Researcher: The target is a DUF1937 domain-containing protein: MIYLACPYSHDDKRVRIYRFNEVNKVASELMYLGEMVFSPISHSHPIAEAGGLPLDFDYWKTFDEWFIRRCDRIVVLKLPGWRESKGVKREIEIARNFGKDIEWM

The starting minibinder is: NSSEARGNTPKGRRILRELAQETQRLLRYISKTLGDGEVPEDILRGMLRRIKEIKEAVRKYAPYLRDKDVAMLFEILDRLERIVKAAF

Predicted complex (target, then binder):
């Protein structure tokens, strides 16, 4: 299973929606090729919208860590701004602490 | 439609499976290799050559595939090409 990490949080809603749409496309492409994928943004965004839940990493981190522990590898989607993403940085740190392979797209 | 019928034959399914497998192997190779920092230019050029080869195979066998499958394979291969070009 792939854990697909992607930057999300931004002051501008249009950037968050762009990132959500891009990670959905990448997840779809990976799944089309037969990969088992967990995409935390694809999971959290529509659920948070439906219930008015927070969208920040700290709220979702328990779910995300649970999936990182169970993944074979993390794939980081290098959309613009990925280096400055607190969520992506924490996901990489968690993956390293659990000895997970890290790949880059 | 006629592309859906062609893609639902045993031959069309086999061709799609082979093209998707080649694409998946190349994607995995690229994502794993580019994550090690700077990549030798000859390796990057080899990746681009392989992308071009798979694109040519998709074009050659497109008559046996659903239009949606051809479009998806090209979308993936175009993304891989962008990723590799960004690493130069």
């Amino acid at each position: 299973m792939i854990y697909l990490a992607c930057p999300y949080s931004h002051d501008d809603k249009r950037v968050r929606i762009y990132r959500f749409n891009e990670v959905n496309k990448v997840a779809s492409e990976l799944m089309y090729l037969g990969e088992m994928v967990f995409s935390p943004i694809s999971h959290s965004h529509p659920i948070a919208e439906a219930g008015g839940l927070p969208l920040d990493f700290d709220y979702w981190k328990t779910f995300d860590e649970w999936f990182i522990r169970r993944c074979d590898r993390i794939v980081v989607l290098k959309l613009p701004g990925w280096r400055e993403s607190k969520g992506v940085k924490r996901e990489i740190e968690i993956a390293r602490n659990f000895g997970k392979d890290i790949e880059w797209m | 439609n006629s592309s859906e019928a062609r893609g639902n034959t045993p031959k069309g399914r086999r061709i799609l499976r082979e093209l998707a497998q080649e694409t998946q192997r190349l994607l995995r190779y690229i994502s794993k290799t580019l994550g090690d920092g700077e990549v030798p230019e000859d390796i990057l050029r080899g990746m681009l050559r392989r992308i071009k080869e798979i694109k040519e195979a998709v074009r050659k066998y497109a008559p046996y595939l659903r239009d949606k499958d051809v479009a998806m394979l090209f979308e993936i291969l175009d993304r891989l090409e962008r990723i590799v070009k960004a690493a130069f």

Modeller: All structures and binding effects here are computed estimates that would need confirming by experiment.

Researcher: The first trial makes the binder substitutions Met72Gln and Arg79Leu in helix 4. Are they enhancing, neutral or detrimental?

Modeller: Strongly detrimental to predicted affinity. Arg79 forms salt bridges with the target's Glu22 and Glu29 and lies against its Val26. Leucine cannot pair with those acids and only grazes the surface. Gln72 keeps methionine's contact with target Tyr32, so losing arginine is the likelier cause.

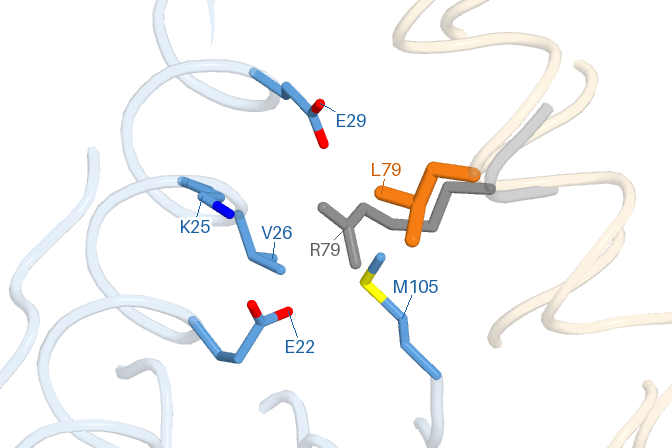
Arg79Leu near target Glu22, Val26 and Glu29, with the old side chain gray, the new one orange and target residues blue. Throughout, dashed lines are the polar contacts of just the one model drawn; only those that persist from model to model count as bonds in the text.

Researcher: What verdict would you give Ile76Val with Arg79Pro?

Modeller: Very unfavourable; predicted binding falls sharply. In the parent sequence, Ile76 rests against target Glu29, Tyr32 and Leu33. The variant cannot be placed reliably, so its contacts are unknown. Proline removes arginine's charge and may also distort helix 4.

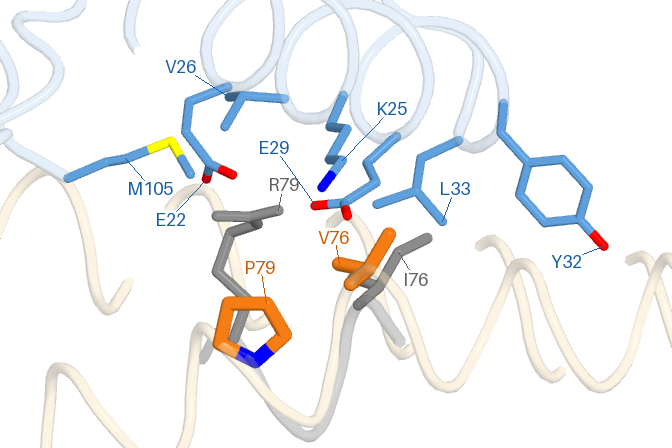
Arg79Pro and Ile76Val laid onto the earlier design's pose, near target Glu22, Glu29, Tyr32 and Leu33.

Researcher: Can Ala20Asp, in helix 2, with Arg79Ala be regarded as beneficial?

Modeller: No, the pair is predicted to be highly detrimental. Asp20 makes fuller contact with target Leu33 than alanine does, though a charge is a poor partner for leucine. Ala79 gives up the salt bridges and scarcely reaches target Glu29. Either could contribute, but losing Arg79 is common to the setbacks so far.

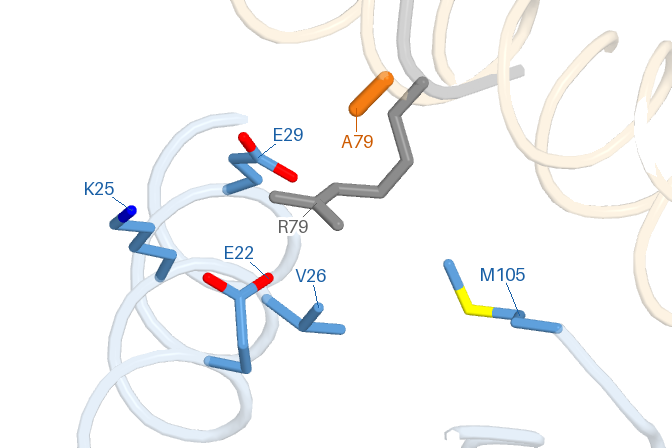
Arg79Ala beside target Glu22, Val26 and Glu29.

Researcher: If the binder carried Glu75Trp and Ile83Trp in helix 4, would binding get stronger?

Modeller: No, it is expected to weaken greatly. Trp75 replaces a like-charge encounter with target Glu29 by a hydrogen bond and packing, while Trp83 retains isoleucine's contact with target Met105. These contacts don't explain the loss, though such bulky rings may be hard to accommodate.

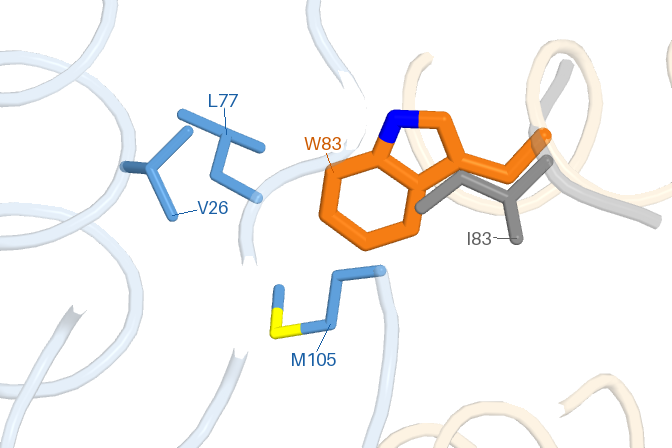
Ile83Trp among target Val26, Leu77 and Met105.

Researcher: Is binding enhanced by Ala20Gln with Ser31Thr, both in helix 2?

Modeller: No, it is essentially unaltered in the prediction. Gln20 trades alanine's faint contact with target Leu33 for packing and a backbone hydrogen bond at target Tyr32. Thr31 keeps serine's hydrogen bond to target Glu103 and leans on Trp104 and Met105. However, the backbone pairing with Trp104 goes, as does binder Leu27's contact with Met105, so gains and losses may cancel.

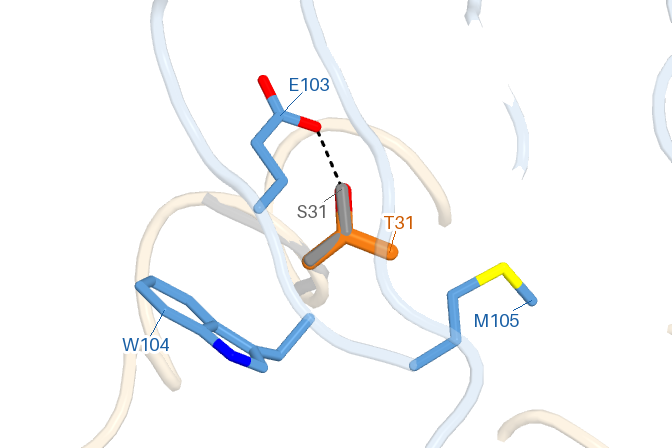
Ser31Thr beside target Glu103, Trp104 and Met105.

Researcher: How would you classify Ile76Leu with Ile83Ala?

Modeller: Strongly detrimental, by the prediction. Leu76 still meets target Glu29 and Leu33 but misses Tyr32. Ala83 hardly reaches target Met105, and binder Leu27 loses that residue too, while Met72 gains contact with target Glu29. Thinner hydrophobic cover over Met105 is a plausible cause, though the changed shape at 76 may share the blame.

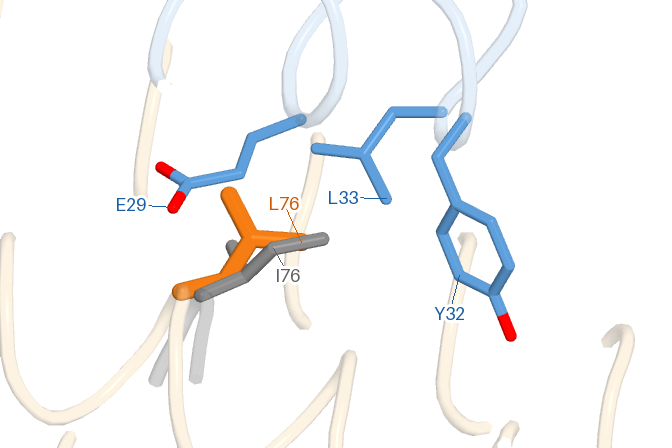
Ile76Leu next to target Glu29, Tyr32 and Leu33.

Researcher: What is the verdict on Gln24Arg, in helix 2, with Glu75Gln?

Modeller: Favourable; predicted binding goes up. Arg24 preserves glutamine's contact with target Leu33 and turns its hydrogen bond with target Glu35 into a salt bridge. Gln75 hydrogen-bonds to target Glu29, where glutamate sets one negative charge near another. Both suit this acidic surface, though their shares cannot be separated. This variant becomes the parent sequence.

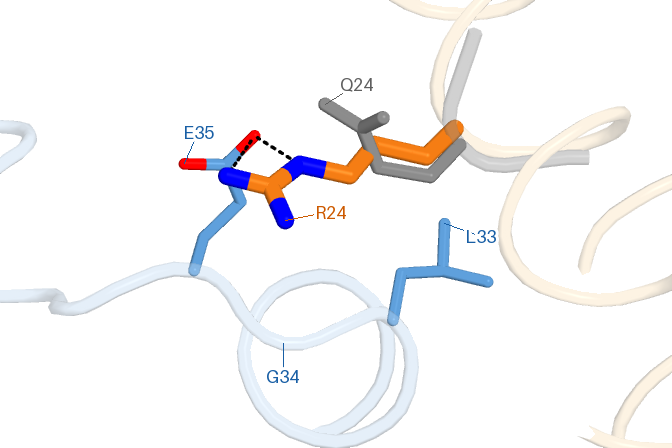
Gln24Arg beside target Leu33, Gly34 and Glu35.

Researcher: Are Leu34Val and Gly37Glu, in the loop after helix 2, beneficial?

Modeller: Yes, together they are predicted to be. Neither original residue has a lasting target contact. Val34 only brushes target Lys78 and Trp104, and Glu37 makes no persistent contact. The binder's unchanged Asp36, however, gains a salt bridge with target Arg83, so the substitutions may work indirectly by reshaping the loop. Both join Arg24 and Gln75 in the parent sequence.

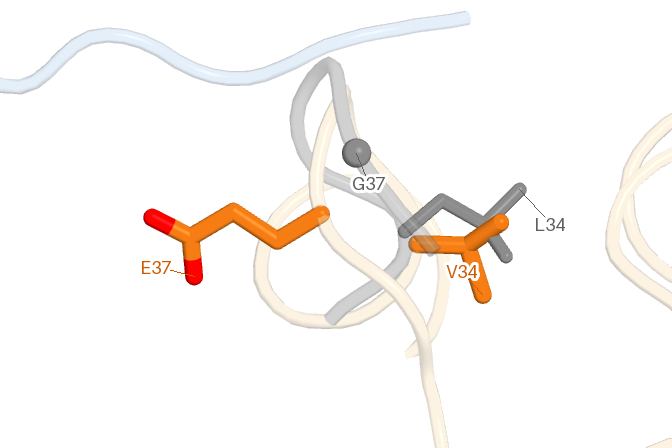
Leu34Val and Gly37Glu, with no target residue close enough to be drawn.

Researcher: Would Ile76Asn with Arg79Ile make binding stronger?

Modeller: No, it is predicted to become far weaker. In the current parent sequence, Ile76 sits against target Glu29 and Leu33, and Arg79 lies over Val26 while pairing with Glu29. No dependable binding arrangement emerges for the variant. Removing both a hydrophobic contact and a complementary charge probably undermines helix 4's hold.

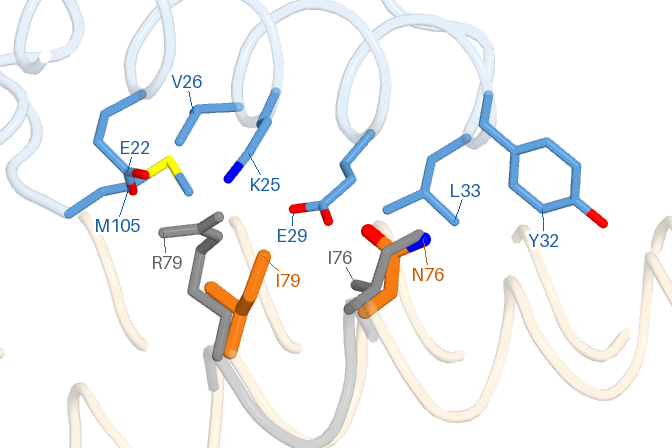
Arg79Ile and Ile76Asn, with target Val26, Glu29 and Leu33.

Researcher: Is binding enhanced by Leu16Ile with Arg28Gln in helix 2?

Modeller: No, modelled binding is much the same. Either residue at 16 just skims target Tyr32. Arg28 forms a salt bridge with target Glu103 but also lies against the like-charged Arg73. Gln28 gives up both and hydrogen-bonds to target Glu35, perhaps an even exchange. Binder Met72 and Gln75 also settle against target Glu29, while Asp36 leaves target Trp82.

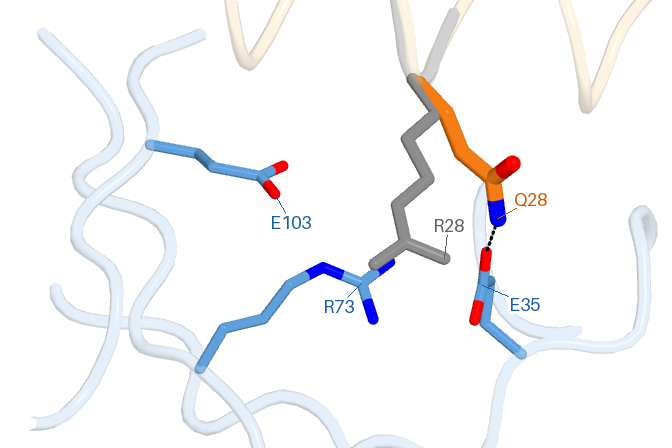
Arg28Gln among target Glu35, Arg73 and Glu103.

Researcher: Is Leu73Glu with Ile83Phe, both in helix 4, enhancing, neutral or detrimental?

Modeller: Detrimental to computed affinity. Glu73 presses closer to target Tyr32 than leucine does, and Phe83 reaches target Trp104 as well as Met105. But binder Asp69 swaps its hydrogen bond to Tyr32 for one involving backbone, and Asp36 loses target Trp82. The cause is unclear; a charge replacing leucine or a ring replacing isoleucine could each disturb the fit.

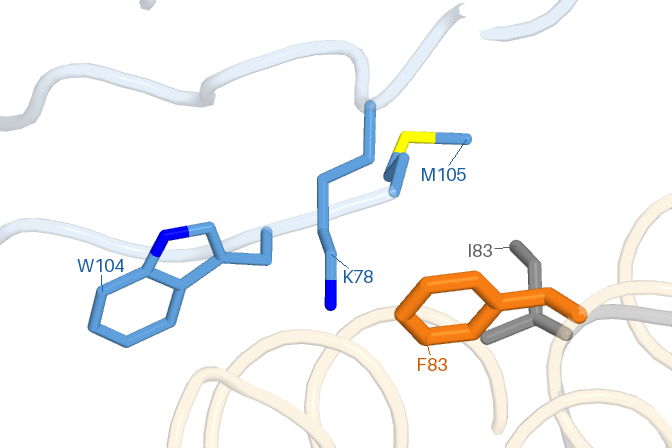
Ile83Phe near target Lys78, Trp104 and Met105.

Researcher: What verdict would you give Thr23Val, in helix 2, with Met72Lys?

Modeller: Neutral; predicted binding is flat. Valine resembles threonine in shape and keeps its contact with target Leu33. Lysine lies against target Tyr32 as methionine does, presumably using its long hydrocarbon stem. Both positions seem to tolerate a change in polarity when the packing survives.

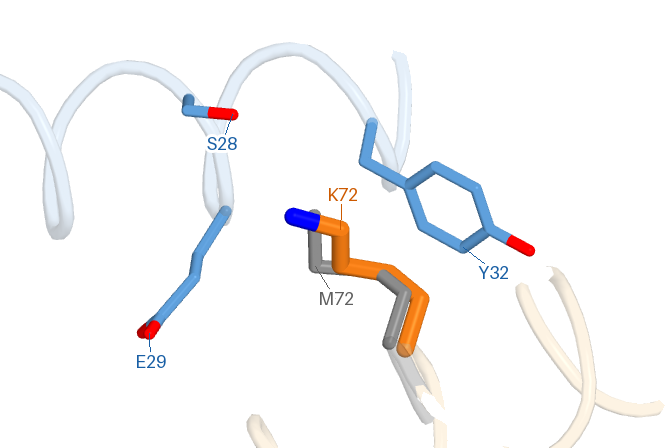
Met72Lys beside target Ser28, Glu29 and Tyr32.

Researcher: Can Arg24Ile with Ile76Asn be considered beneficial?

Modeller: No, the predicted loss is large. Ile24 touches target Leu33 and Glu35 but cannot form arginine's salt bridge. Asn76 stays against target Glu29 and Leu33 and hydrogen-bonds to the Glu29 backbone. That bond may not repay the cost of putting a polar amide against leucine, although the lost salt bridge could matter as much.

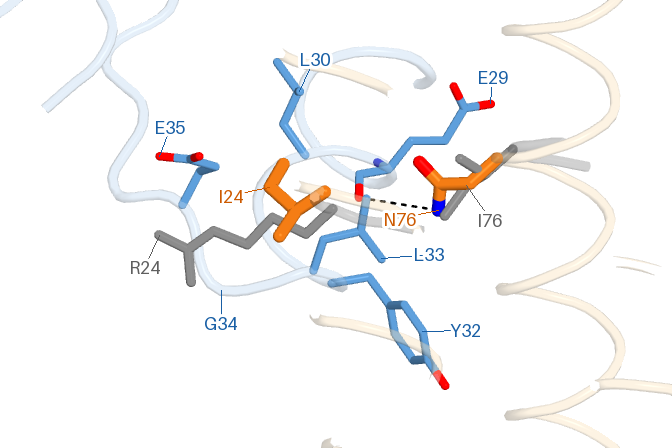
Ile76Asn and Arg24Ile near target Glu29, Leu33 and Glu35.

Researcher: Would the binder hold more strongly with Thr23Phe and Ile76Asn?

Modeller: No, much more weakly in the model. Asn76 again bonds to the backbone of target Glu29. Phe23 extends beyond target Leu33 to Leu30, but binder Leu27 loses Leu30, and Arg24 loses its salt bridge with target Glu35, bonding to the Leu33 backbone instead. The ring seems to displace its neighbours, so asparagine may not be solely responsible.

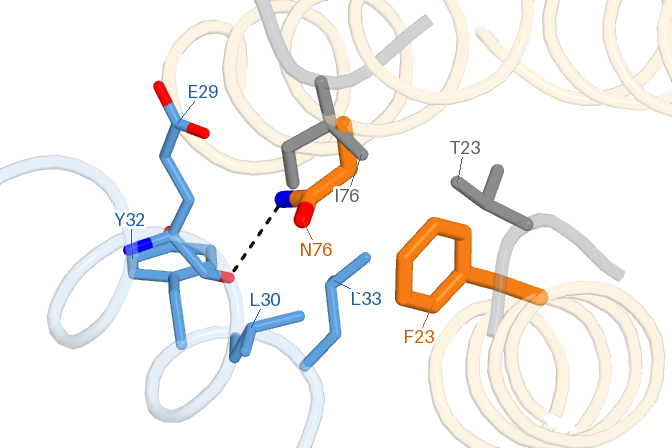
Ile76Asn and Thr23Phe around target Glu29, Leu30 and Leu33.

Researcher: Is binding enhanced by Leu16Met with Ile76Val?

Modeller: No, it is predicted to be diminished. Met16 makes fuller contact with target Tyr32 than leucine does, and Val76 retains target Glu29 and Leu33, so the contacts alone give no explanation. Valine is a carbon smaller and may fill the space less well. Every replacement of Ile76 accompanies a loss, though always alongside another substitution.

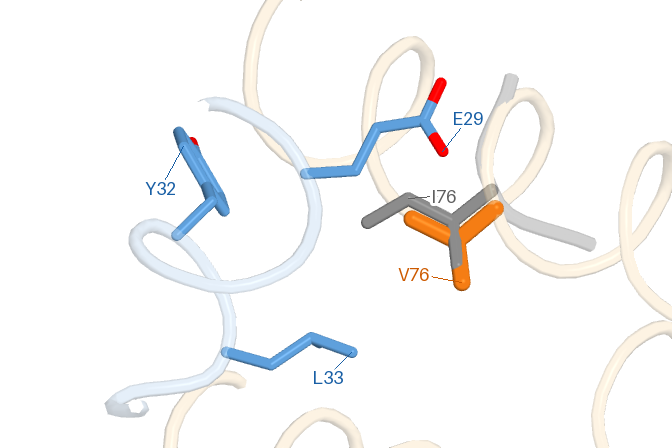
Ile76Val against target Glu29, Tyr32 and Leu33.

Researcher: How do you classify Asp36Ser, in the loop, with Asp69Val, in helix 4?

Modeller: Severely detrimental to predicted affinity. Ser36 abandons aspartate's salt bridge with target Arg83 and its contact with Trp82, only glancing off Trp104. Binder Gly35 also loses its backbone hydrogen bond to target Lys78. Val69 cannot reproduce aspartate's hydrogen bond to target Tyr32. The loop and helix 4 each lose a polar attachment, and either could explain the drop.

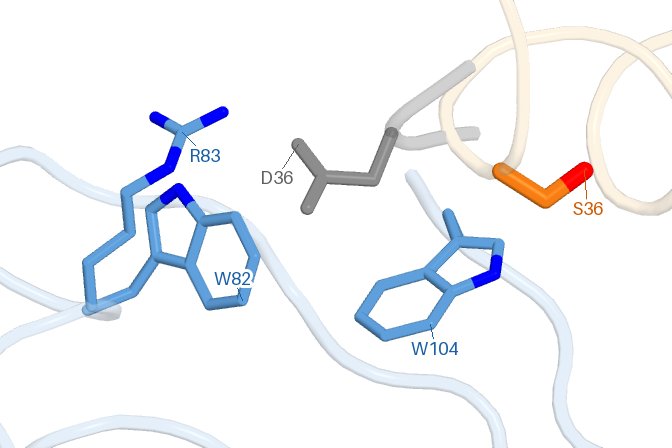
Asp36Ser near target Trp82, Arg83 and Trp104.

Researcher: What is your verdict on Arg24Val with Leu27Trp in helix 2?

Modeller: Very unfavourable; expected binding drops steeply. Val24 touches target Leu33 and Glu35 but forfeits the salt bridge. Trp27 keeps leucine's partners, target Leu30 and Met105, and spreads onto Glu29 and Leu33. The wider contact does not rescue the pair, and the ring may crowd a site that leucine already fills.

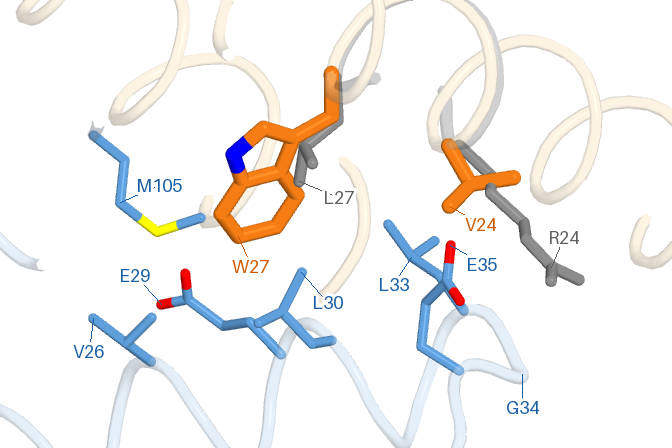
Leu27Trp and Arg24Val among target Leu30, Leu33, Glu35 and Met105.

Researcher: Which design is best overall?

Modeller: The parent sequence carrying Gln24Arg, Leu34Val, Gly37Glu and Glu75Gln, which has a confidently modelled interface and better predicted binding than the start: NSSEARGNTPKGRRILRELAQETRRLLRYISKTVGDEEVPEDILRGMLRRIKEIKEAVRKYAPYLRDKDVAMLFQILDRLERIVKAAF

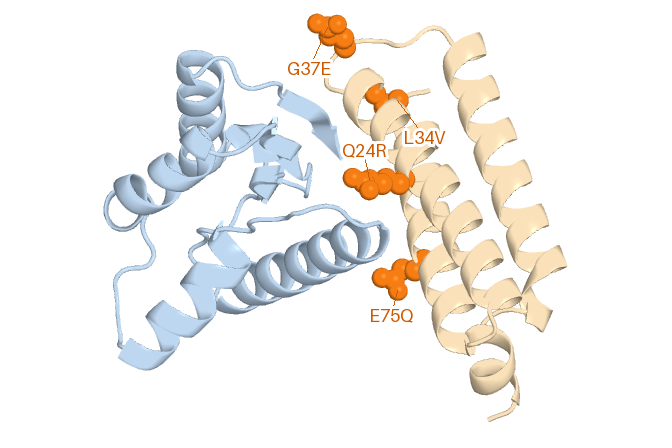
The whole final complex, with the target pale blue, the binder pale orange and side chains that differ from the start as orange spheres.

Researcher: What does this target want from a binder?

Modeller: The predictions favor medium-sized aliphatic side chains over the target's Leu30, Leu33 and Met105, supplied by binder Leu27, Ile76 and Ile83. Around these they favor complementary polar groups: Arg79 and neutral Gln75 facing target Glu29, Arg24 facing Glu35, and Asp69 bonding to Tyr32. A small hydroxyl side chain at binder position 31 suits target Glu103, and the loop with Val34 and Glu37 presents Asp36 to target Arg83. Binder positions 23, 28 and 72 appear more forgiving, accepting valine, glutamine and lysine respectively.

The predictions argue against removing Arg24 or Arg79, replacing Ile76, shrinking Ile83, dropping Asp36 and Asp69 together, or putting large aromatic rings at 23, 27 or 83. Because the substitutions come in pairs, these preferences for individual positions remain inferences.